How does an antibody hold a surface where exposed hydrophobic side chains lie among charged and polar ones? It has to cover the greasy parts while compensating the polar groups for the water they lose. That is the problem posed by this site, made of helices and a loop, on the UPF0223 protein BCAH187_A4080 from Bacillus cereus.

The target sequence is: MEYQYPLDYDWSNEEMVTIVKFYEAIEKAYEKGIVREELMGLYRRFKEIVPSKAEEKKIDKEFQEVSGYSIYRAIQKAKEIEEEKLVKM

The starting antibody Fv is: VH: EVQLVQSGAEVKKPGASVKVSCKASGYTFTYSIAHWVRQAPGQGLEWIGYIFDSVGRITYARKFQGRVTMTADTSTSTVYMELSSLRSEDTAVYYCARLDLSGDKLFVYWGQGTLVTVSS VL: DVQVTQSPSSLSASVGDRVTITCRSSQSVIAPDGKNVLSWYLHKPGKAPQLLIYEASTRASGVPDRFSGSGSGTDFTLTISSLQPEDFATYYCQQQHGQTYTFGQGTKVEIK

Folding the sequences together gives this model.
């Protein structure tokens, strides 16, 4: 599947890599499943780059428009399950 | 062990082009950024640009804009830098470097360097 | 254009000396996450550069603890607390501003 990730020109190289890994983790949650701690670790890094809830919602909308996947729903699912379990949407 | 292996030394005439390759082995970079850096004789390190092929982002230093093209072949884990309209001042060792972020730690892997000599 | 200036351009030192190298940028290197996108590299003739410090103060994996970095915004320092024989090299700071990178001109550390 070919779609372009939403990326901000203000992000550093390290930040871009981090965000892309986080987008891939969301995709894994919907497709094959991902270990809760892996997803939440990447989400924590994402929130360091994007601390604003408003900007997070904007990115979630943009990502959902291209991927069909919801960041918000994946993270809420991860919060509901036990450590070391798979998040599978 | 992670290794970046670059193509061999090249001798070129002014006005020609050179294409340097950089192949990763011993590790699969899922998402990484590849930089090209050069050092001319008696000079410091000079950044040329980077390619983040998986997301379609490429950036060149202003000095090289219009003369440099970077490409990638994901199937062979190889990145390329092509420099055209060569001049004697382009004589340098050209390095590739690949960034990998594992957890919260940054790793930077370097190729061995490729000497490009431009002589009249 | 961002200017990156290292000081000094060269220095002579003995094994065991404390060495301090500074890097000054014409613009702040602080990224959206609040971290400084400023790295320090070691480079020896005939070898590839080696990352020492990233994010101004974070030591790269495998780098000895005698190397430390400090500073924020525009002014940064690399310190080698006790110089070892393998530390005679040229040191570069590198900053990222937006989508571009700039190296300082380098600092050559020579044996006295």
């Amino acid at each position: 599947m070919e779609y372009q990730y939403p990326l901000d020109y203000d992000w550093s190289n390290e930040e871009m890599v981090t965000i892309v890994k986080f987008y891939e983790a969301i995709e894994k949650a919907y497709e094959k499943g991902i270990v809760r701690e892996e997803l939440m670790g990447l989400y924590r890094r994402f929130k360091e780059i994007v601390p604003s809830k408003a900007e997070e919602k904007k990115i979630d909308k943009e990502f959902q428009e291209v991927s069909g996947y919801s960041i918000y729903r994946a993270i809420q699912k991860a919060k509901e399950i036990e450590e070391e379990k798979l998040v599978k949407m | 062990e992670v290794q970046l292996v670059q193509s061999g030394a090249e001798v070129k005439k002014p006005g020609a082009s050179v294409k340097v390759s950089c192949k990763a082995s011993g590790y699969t970079f899922t998402y990484s950024i590849a930089h090209w850096v050069r050092q001319a004789p008696g000079q410091g390190l000079e950044w040329i640009g980077y390619i983040f092929d998986s997301v379609g982002r490429i950036t060149y230093a202003r000095k090289f804009q219009g003369r440099v093209t970077m490409t990638a072949d994901t199937s062979t884990s190889t990145v390329y830098m092509e420099l055209s309209s060569l001049r004697s001042e382009d004589t340098a060792v050209y390095y590739c470097a690949r960034l990998d972020l594992s957890g919260d730690k940054l790793f930077v892997y370097w190729g061995q360097g490729t000497l490009v000599t431009v002589s009249s | 254009d961002v200017q990156v200036t290292q000081s000094p351009s060269s220095l002579s030192a003995s094994v065991g000396d404390r060495v301090t190298i500074t890097c000054r940028s014409s613009q702040s290197v602080i990224a959206p996450d609040g971290k400084n996108v400023l790295s320090w590299y070691l480079h020896k003739p005939g070898k590839a550069p080696q990352l020492l410090i990233y994010e101004a103060s974070t030591r790269a994996s495998g780098v000895p603890d005698r190397f430390s970095g400090s500073g924020s915004g525009t002014d940064f320092t690399l310190t080698i607390s006790s110089l070892q024989p393998e530390d005679f090299a040229t040191y570069y700071c590198q900053q990222q501003h937006g989508q571009t990178y700039t190296f300082g001109q380098g600092t050559k550390v020579e044996i006295k």

All structures here, and all outcomes judged from their interfaces, are computed rather than measured. Residues are numbered sequentially along each chain, not by an antibody convention.

## Light-chain D33S

What happens when light-chain D33S replaces an acid in CDR-L1 with a small hydroxyl side chain? Predicted affinity rises. The aspartate holds its negative charge close to target E15. Serine keeps the backbone hydrogen bond to E15 and the contact with target I49, and adds a side-chain hydrogen bond to E15. Trading repulsion for a bond probably explains the gain, and this becomes the working design.

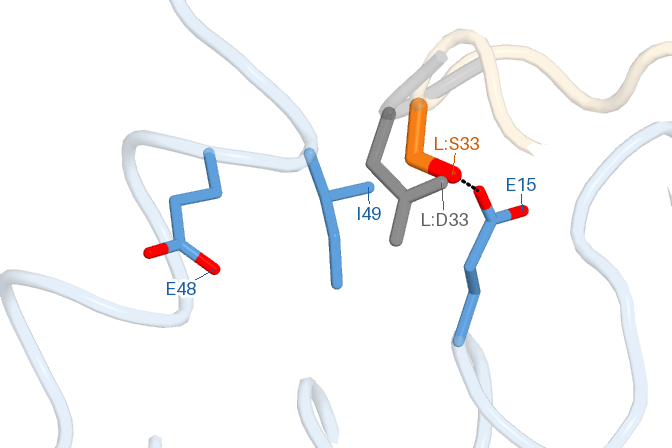
Light-chain D33S, with the old side chain in gray, the new one in orange and target E15, E48 and I49 in blue. Here and below, any dashes link polar atoms that lie close in one sampled model; the discussion ignores those that don't recur across predictions.

## Light-chain G98K

How does CDR-L3 take a positive charge, through light-chain G98K? The substitution is predicted to improve binding. Glycine has no steady contact, whereas lysine forms a salt bridge with target D10, a plausible source of the benefit. Elsewhere, heavy-chain R57 gains a hydrogen bond to the backbone of target L7. The lysine is carried forward.

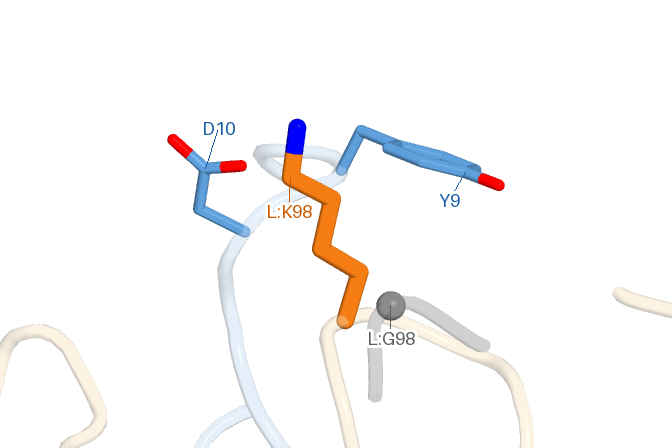
Light-chain G98K beside target Y9 and D10.

## Heavy-chain R57I

Does a branched hydrocarbon suit CDR-H2, as in heavy-chain R57I? Predicted affinity stays about level. Isoleucine still touches target M16 but loses the hydrogen bond to the target L7 backbone. New bonds elsewhere, including one from heavy-chain Y50 to target N13, may compensate. The working design keeps arginine.

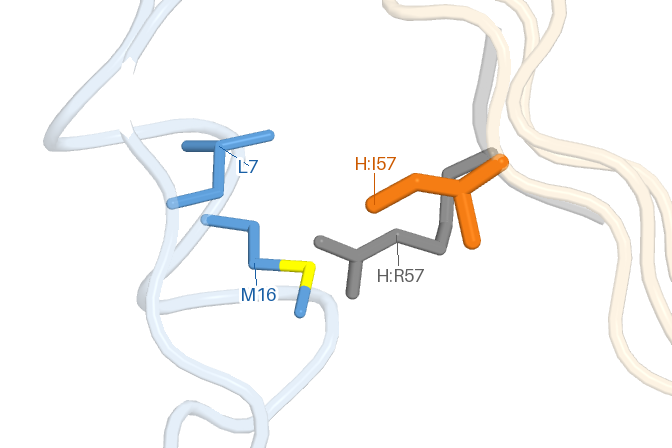
Heavy-chain R57I with target L7 and M16.

## Light-chain P32N and Q99A

What follows from pairing light-chain P32N in CDR-L1 with Q99A in CDR-L3? Together they are predicted to impair binding. Asparagine stays against target W11 and reaches E15 and I49, but gives up proline's contact with D10. Alanine holds target Y9 through a backbone hydrogen bond, yet cannot reproduce glutamine's side-chain bonds to the backbone of Y9 and W11. Either substitution could be responsible, and neither is kept.

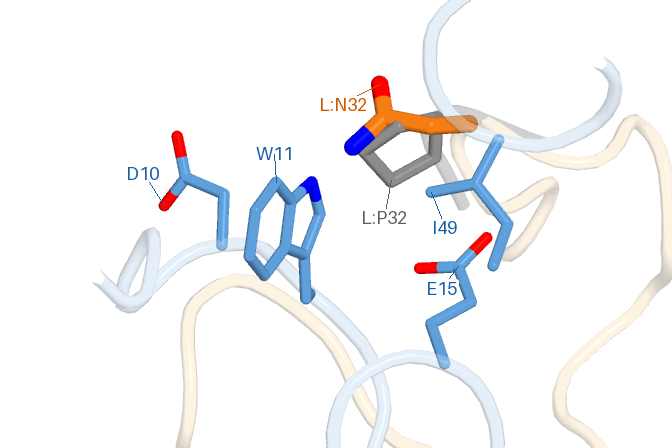
Light-chain P32N among target D10, W11, E15 and I49.

## Heavy-chain S54R and light-chain Q96E

What if heavy-chain S54R adds a positive charge to CDR-H2 while light-chain Q96E adds a negative one to CDR-L3? With this pair, predicted affinity rises. Where serine has no steady partner, arginine forms a salt bridge with target E24, hydrogen-bonds to Y5 and touches M1 and V20. The glutamate rests against target S12, as glutamine does. Although the arginine's contacts are more striking, this design cannot apportion the credit. Both enter the working design.

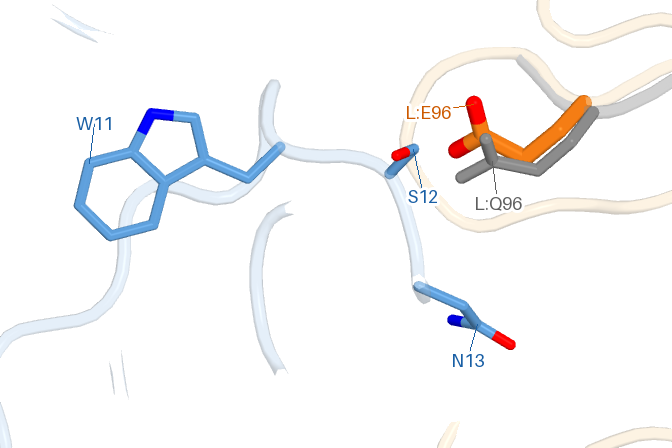
Light-chain Q96E next to target W11, S12 and N13.

## Heavy-chain H35I

How does the heavy-chain CDR-H1 substitution H35I fare? Predicted affinity falls. Histidine hydrogen-bonds to target N13, while isoleucine has no polar group to offer and makes no lasting contact. Heavy-chain Y50 picks up a bond to N13, apparently without making up the difference. Histidine stays.

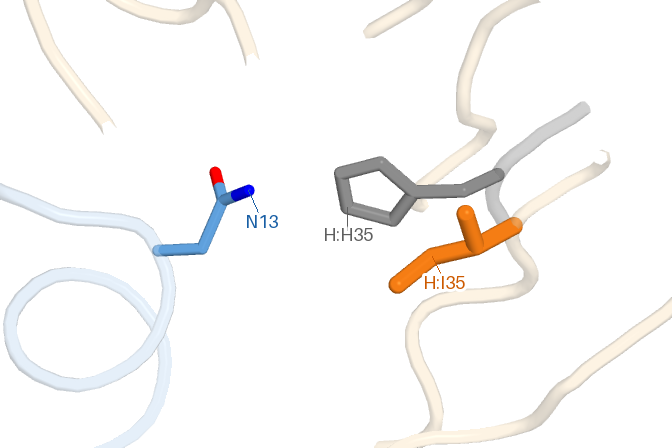
Heavy-chain H35I near target N13.

## Heavy-chain K105I

Does removing a charge from CDR-H3 with heavy-chain K105I matter? It is predicted to improve binding slightly. Neither side chain steadily touches the target, so direct contacts do not explain the result. Elsewhere, heavy-chain V55, R57 and L101 gain contacts with target Y5, L7 and N13 respectively, while some packing around target V20 is lost. Isoleucine joins the working design.

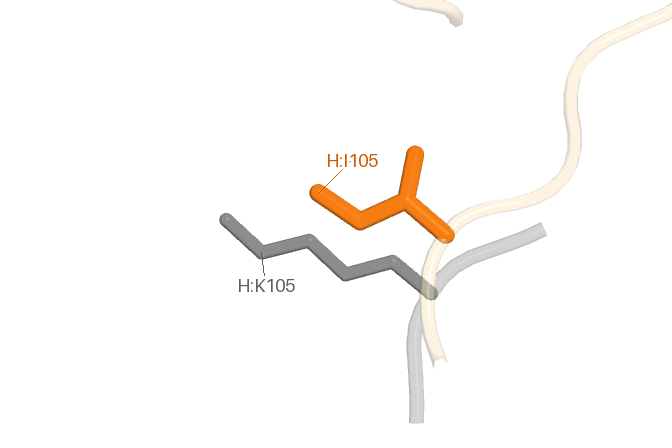
Heavy-chain K105I, with no target residue close enough to be drawn.

## Heavy-chain R57L

What does leucine do in CDR-H2, through heavy-chain R57L? Predicted binding is essentially unchanged. Leucine lies against target Y9 and M16 as arginine does, but loses both the packing and the backbone hydrogen bond at target L7. That bond therefore seems dispensable. The substitution is not adopted.

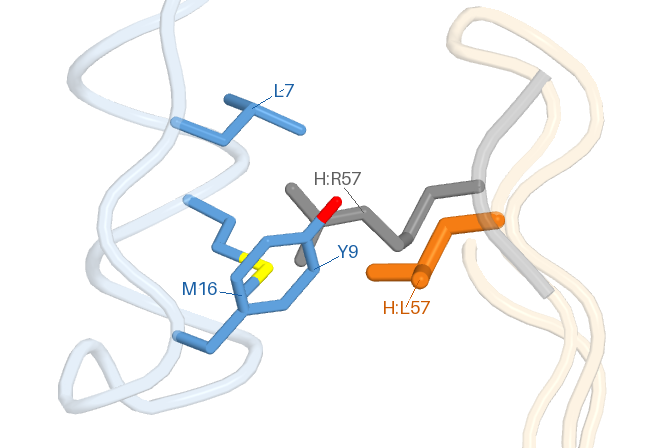
Heavy-chain R57L beside target L7, Y9 and M16.

## Heavy-chain R57M

And what of flexible methionine, in heavy-chain R57M? This substitution is predicted to impair binding. Methionine keeps target Y9 and M16 and lets go of L7, just as leucine does, so these contacts do not explain why it fares worse. Arginine remains in place.

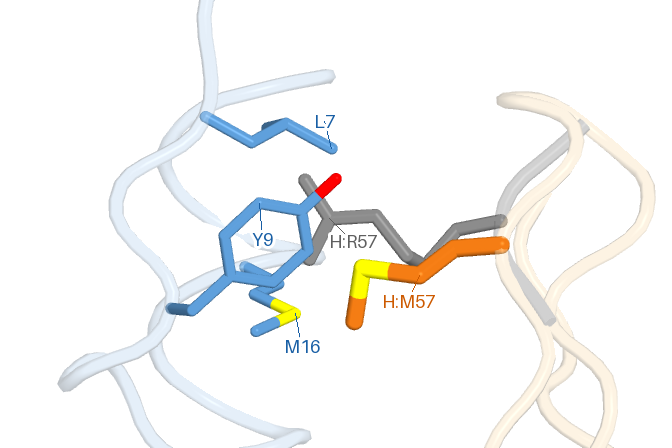
Heavy-chain R57M with target L7, Y9 and M16.

## Heavy-chain Y50V

What comes of shrinking a CDR-H2 side chain with heavy-chain Y50V? The result is a fall in predicted affinity. Tyrosine leans on target M16, whereas valine only grazes target N13. The hydrogen bond from heavy-chain H35 to N13 also disappears, suggesting that the ring both covers hydrophobic surface and supports its neighbour. Tyrosine is retained.

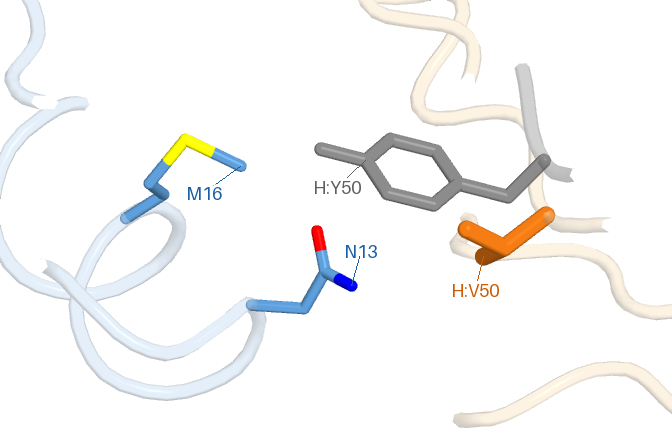
Heavy-chain Y50V near target N13 and M16.

## Heavy-chain S102D

How does CDR-H3 respond to an acid, introduced by heavy-chain S102D? Predicted affinity drops. The serine's backbone hydrogen-bonds to target K21. Aspartate might seem a natural partner for that lysine, but it makes no stable contact, and the backbone bond is lost. The charge may shift how the loop sits, and the substitution is set aside.

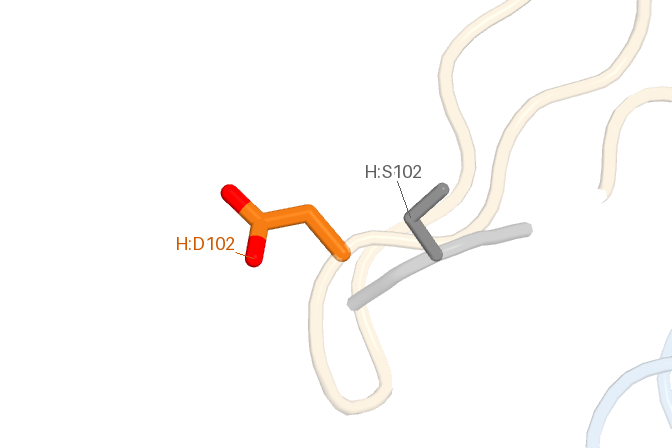
Heavy-chain S102D, with the old binder laid onto the new pose and no target residue close enough to be drawn.

## Heavy-chain Y31Q and V55L

What happens when heavy-chain Y31Q in CDR-H1 accompanies V55L in CDR-H2? Predicted affinity falls sharply. Glutamine keeps a hydrogen bond to target E24 and touches V20, but loses the ring's packing across V17, K21 and E24. Leucine reaches further than valine, adding target L7 and M16 and a backbone bond to Q4. Meanwhile, heavy-chain R54 loses its salt bridge with target E24. Lost aromatic cover, crowding by leucine, or both could be at fault, and the working design takes neither substitution.

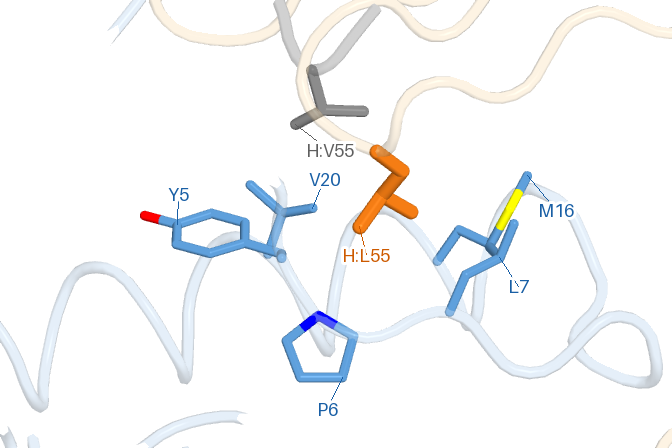
Heavy-chain V55L among target Y5, P6, L7, M16 and V20.

## Heavy-chain R57E and F107R

What is the effect of reversing a CDR-H2 charge with heavy-chain R57E and adding one to CDR-H3 with F107R? The combination is predicted to impair binding. Glutamate touches target L7 and M16 but loses Y9 and the bond to the L7 backbone. Heavy-chain position 107 has no steady target contact in either form, so any effect there is probably indirect. The two effects cannot be separated, and both substitutions are dropped.

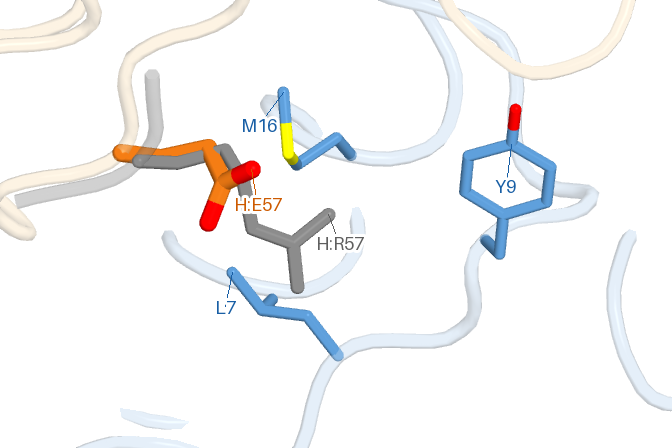
Heavy-chain R57E beside target L7, Y9 and M16.

## Light-chain E96Q

What if light-chain E96Q restores the original CDR-L3 glutamine? Predicted affinity falls slightly. Both side chains meet target S12, but in this comparison only glutamate hydrogen-bonds to the backbone of target N13. The reversal suggests that the acid makes a small contribution of its own, so it stays.

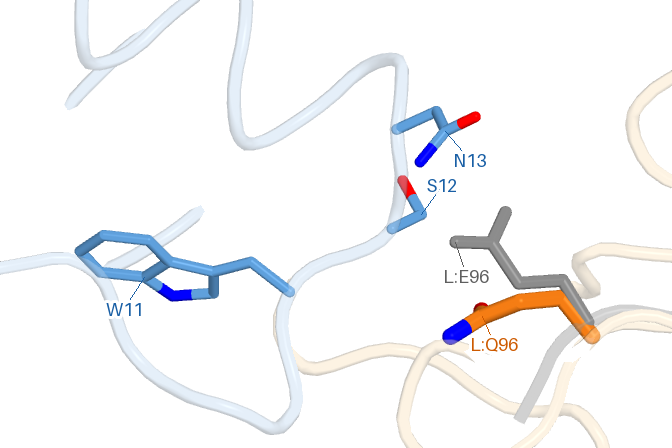
Light-chain E96Q with target W11, S12 and N13.

## Heavy-chain F52I

How does one hydrophobic side chain compare with another in CDR-H2, as in heavy-chain F52I? The exchange is predicted to impair binding greatly. Phenylalanine spans target M16 and V17, while isoleucine reaches only M16. Heavy-chain Y31 also shifts toward target Y5, losing V17, K21 and its hydrogen bond to E24. The phenyl ring's shape probably helps organize this whole patch, and it is kept.

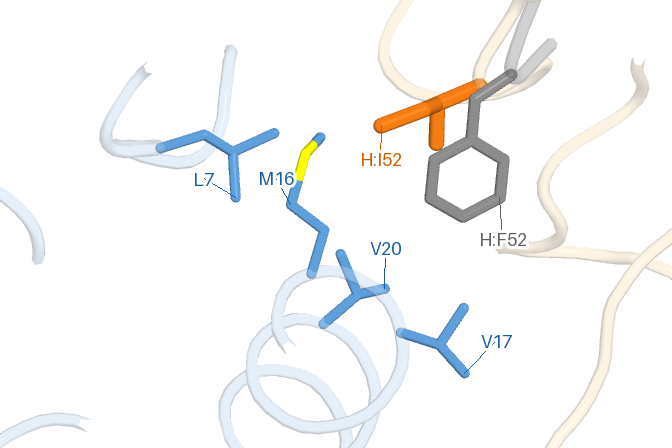
Heavy-chain F52I among target L7, M16, V17 and V20.

## What the target asks of a binder

The best design overall carries light-chain D33S, Q96E and G98K with heavy-chain S54R and K105I. Its predicted binding is far better than that of the start, and its interface is modelled with confidence.

Its sequence is: VH: EVQLVQSGAEVKKPGASVKVSCKASGYTFTYSIAHWVRQAPGQGLEWIGYIFDRVGRITYARKFQGRVTMTADTSTSTVYMELSSLRSEDTAVYYCARLDLSGDILFVYWGQGTLVTVSS VL: DVQVTQSPSSLSASVGDRVTITCRSSQSVIAPSGKNVLSWYLHKPGKAPQLLIYEASTRASGVPDRFSGSGSGTDFTLTISSLQPEDFATYYCQQEHKQTYTFGQGTKVEIK

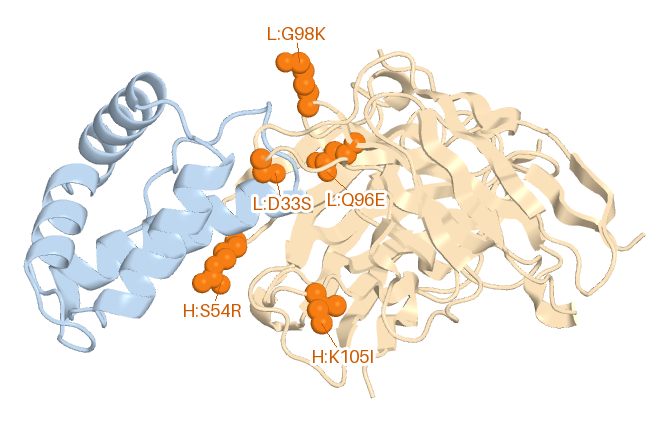
The final complex, with the target in pale blue, the binder in pale orange and the side chains that differ from the start as orange spheres.

Over the target helix bearing M16 and V17, the predictions favor aromatic rings at heavy-chain positions 50 and especially 52. Heavy-chain Y31 and V55 also seem worth preserving, as do light-chain P32 and Q99, though each pair is only changed together. Around target N13, they favor hydrogen-bonding partners: heavy-chain H35 for the side chain and, modestly, light-chain E96 for the backbone.

Near the target's acids, the predictions favor a small neutral donor at light-chain 33 facing E15 and a lysine at light-chain 98 facing D10. An arginine at heavy-chain 54 facing E24 probably helps too, although it is never tested alone. Isoleucine is slightly preferred to lysine at heavy-chain 105, and heavy-chain 57 accepts arginine, isoleucine or leucine better than methionine.

The changes to avoid, on these predictions, are putting an acid at light-chain 33 or heavy-chain 102, removing the histidine that meets target N13, and exchanging the central aromatic rings for smaller aliphatic side chains.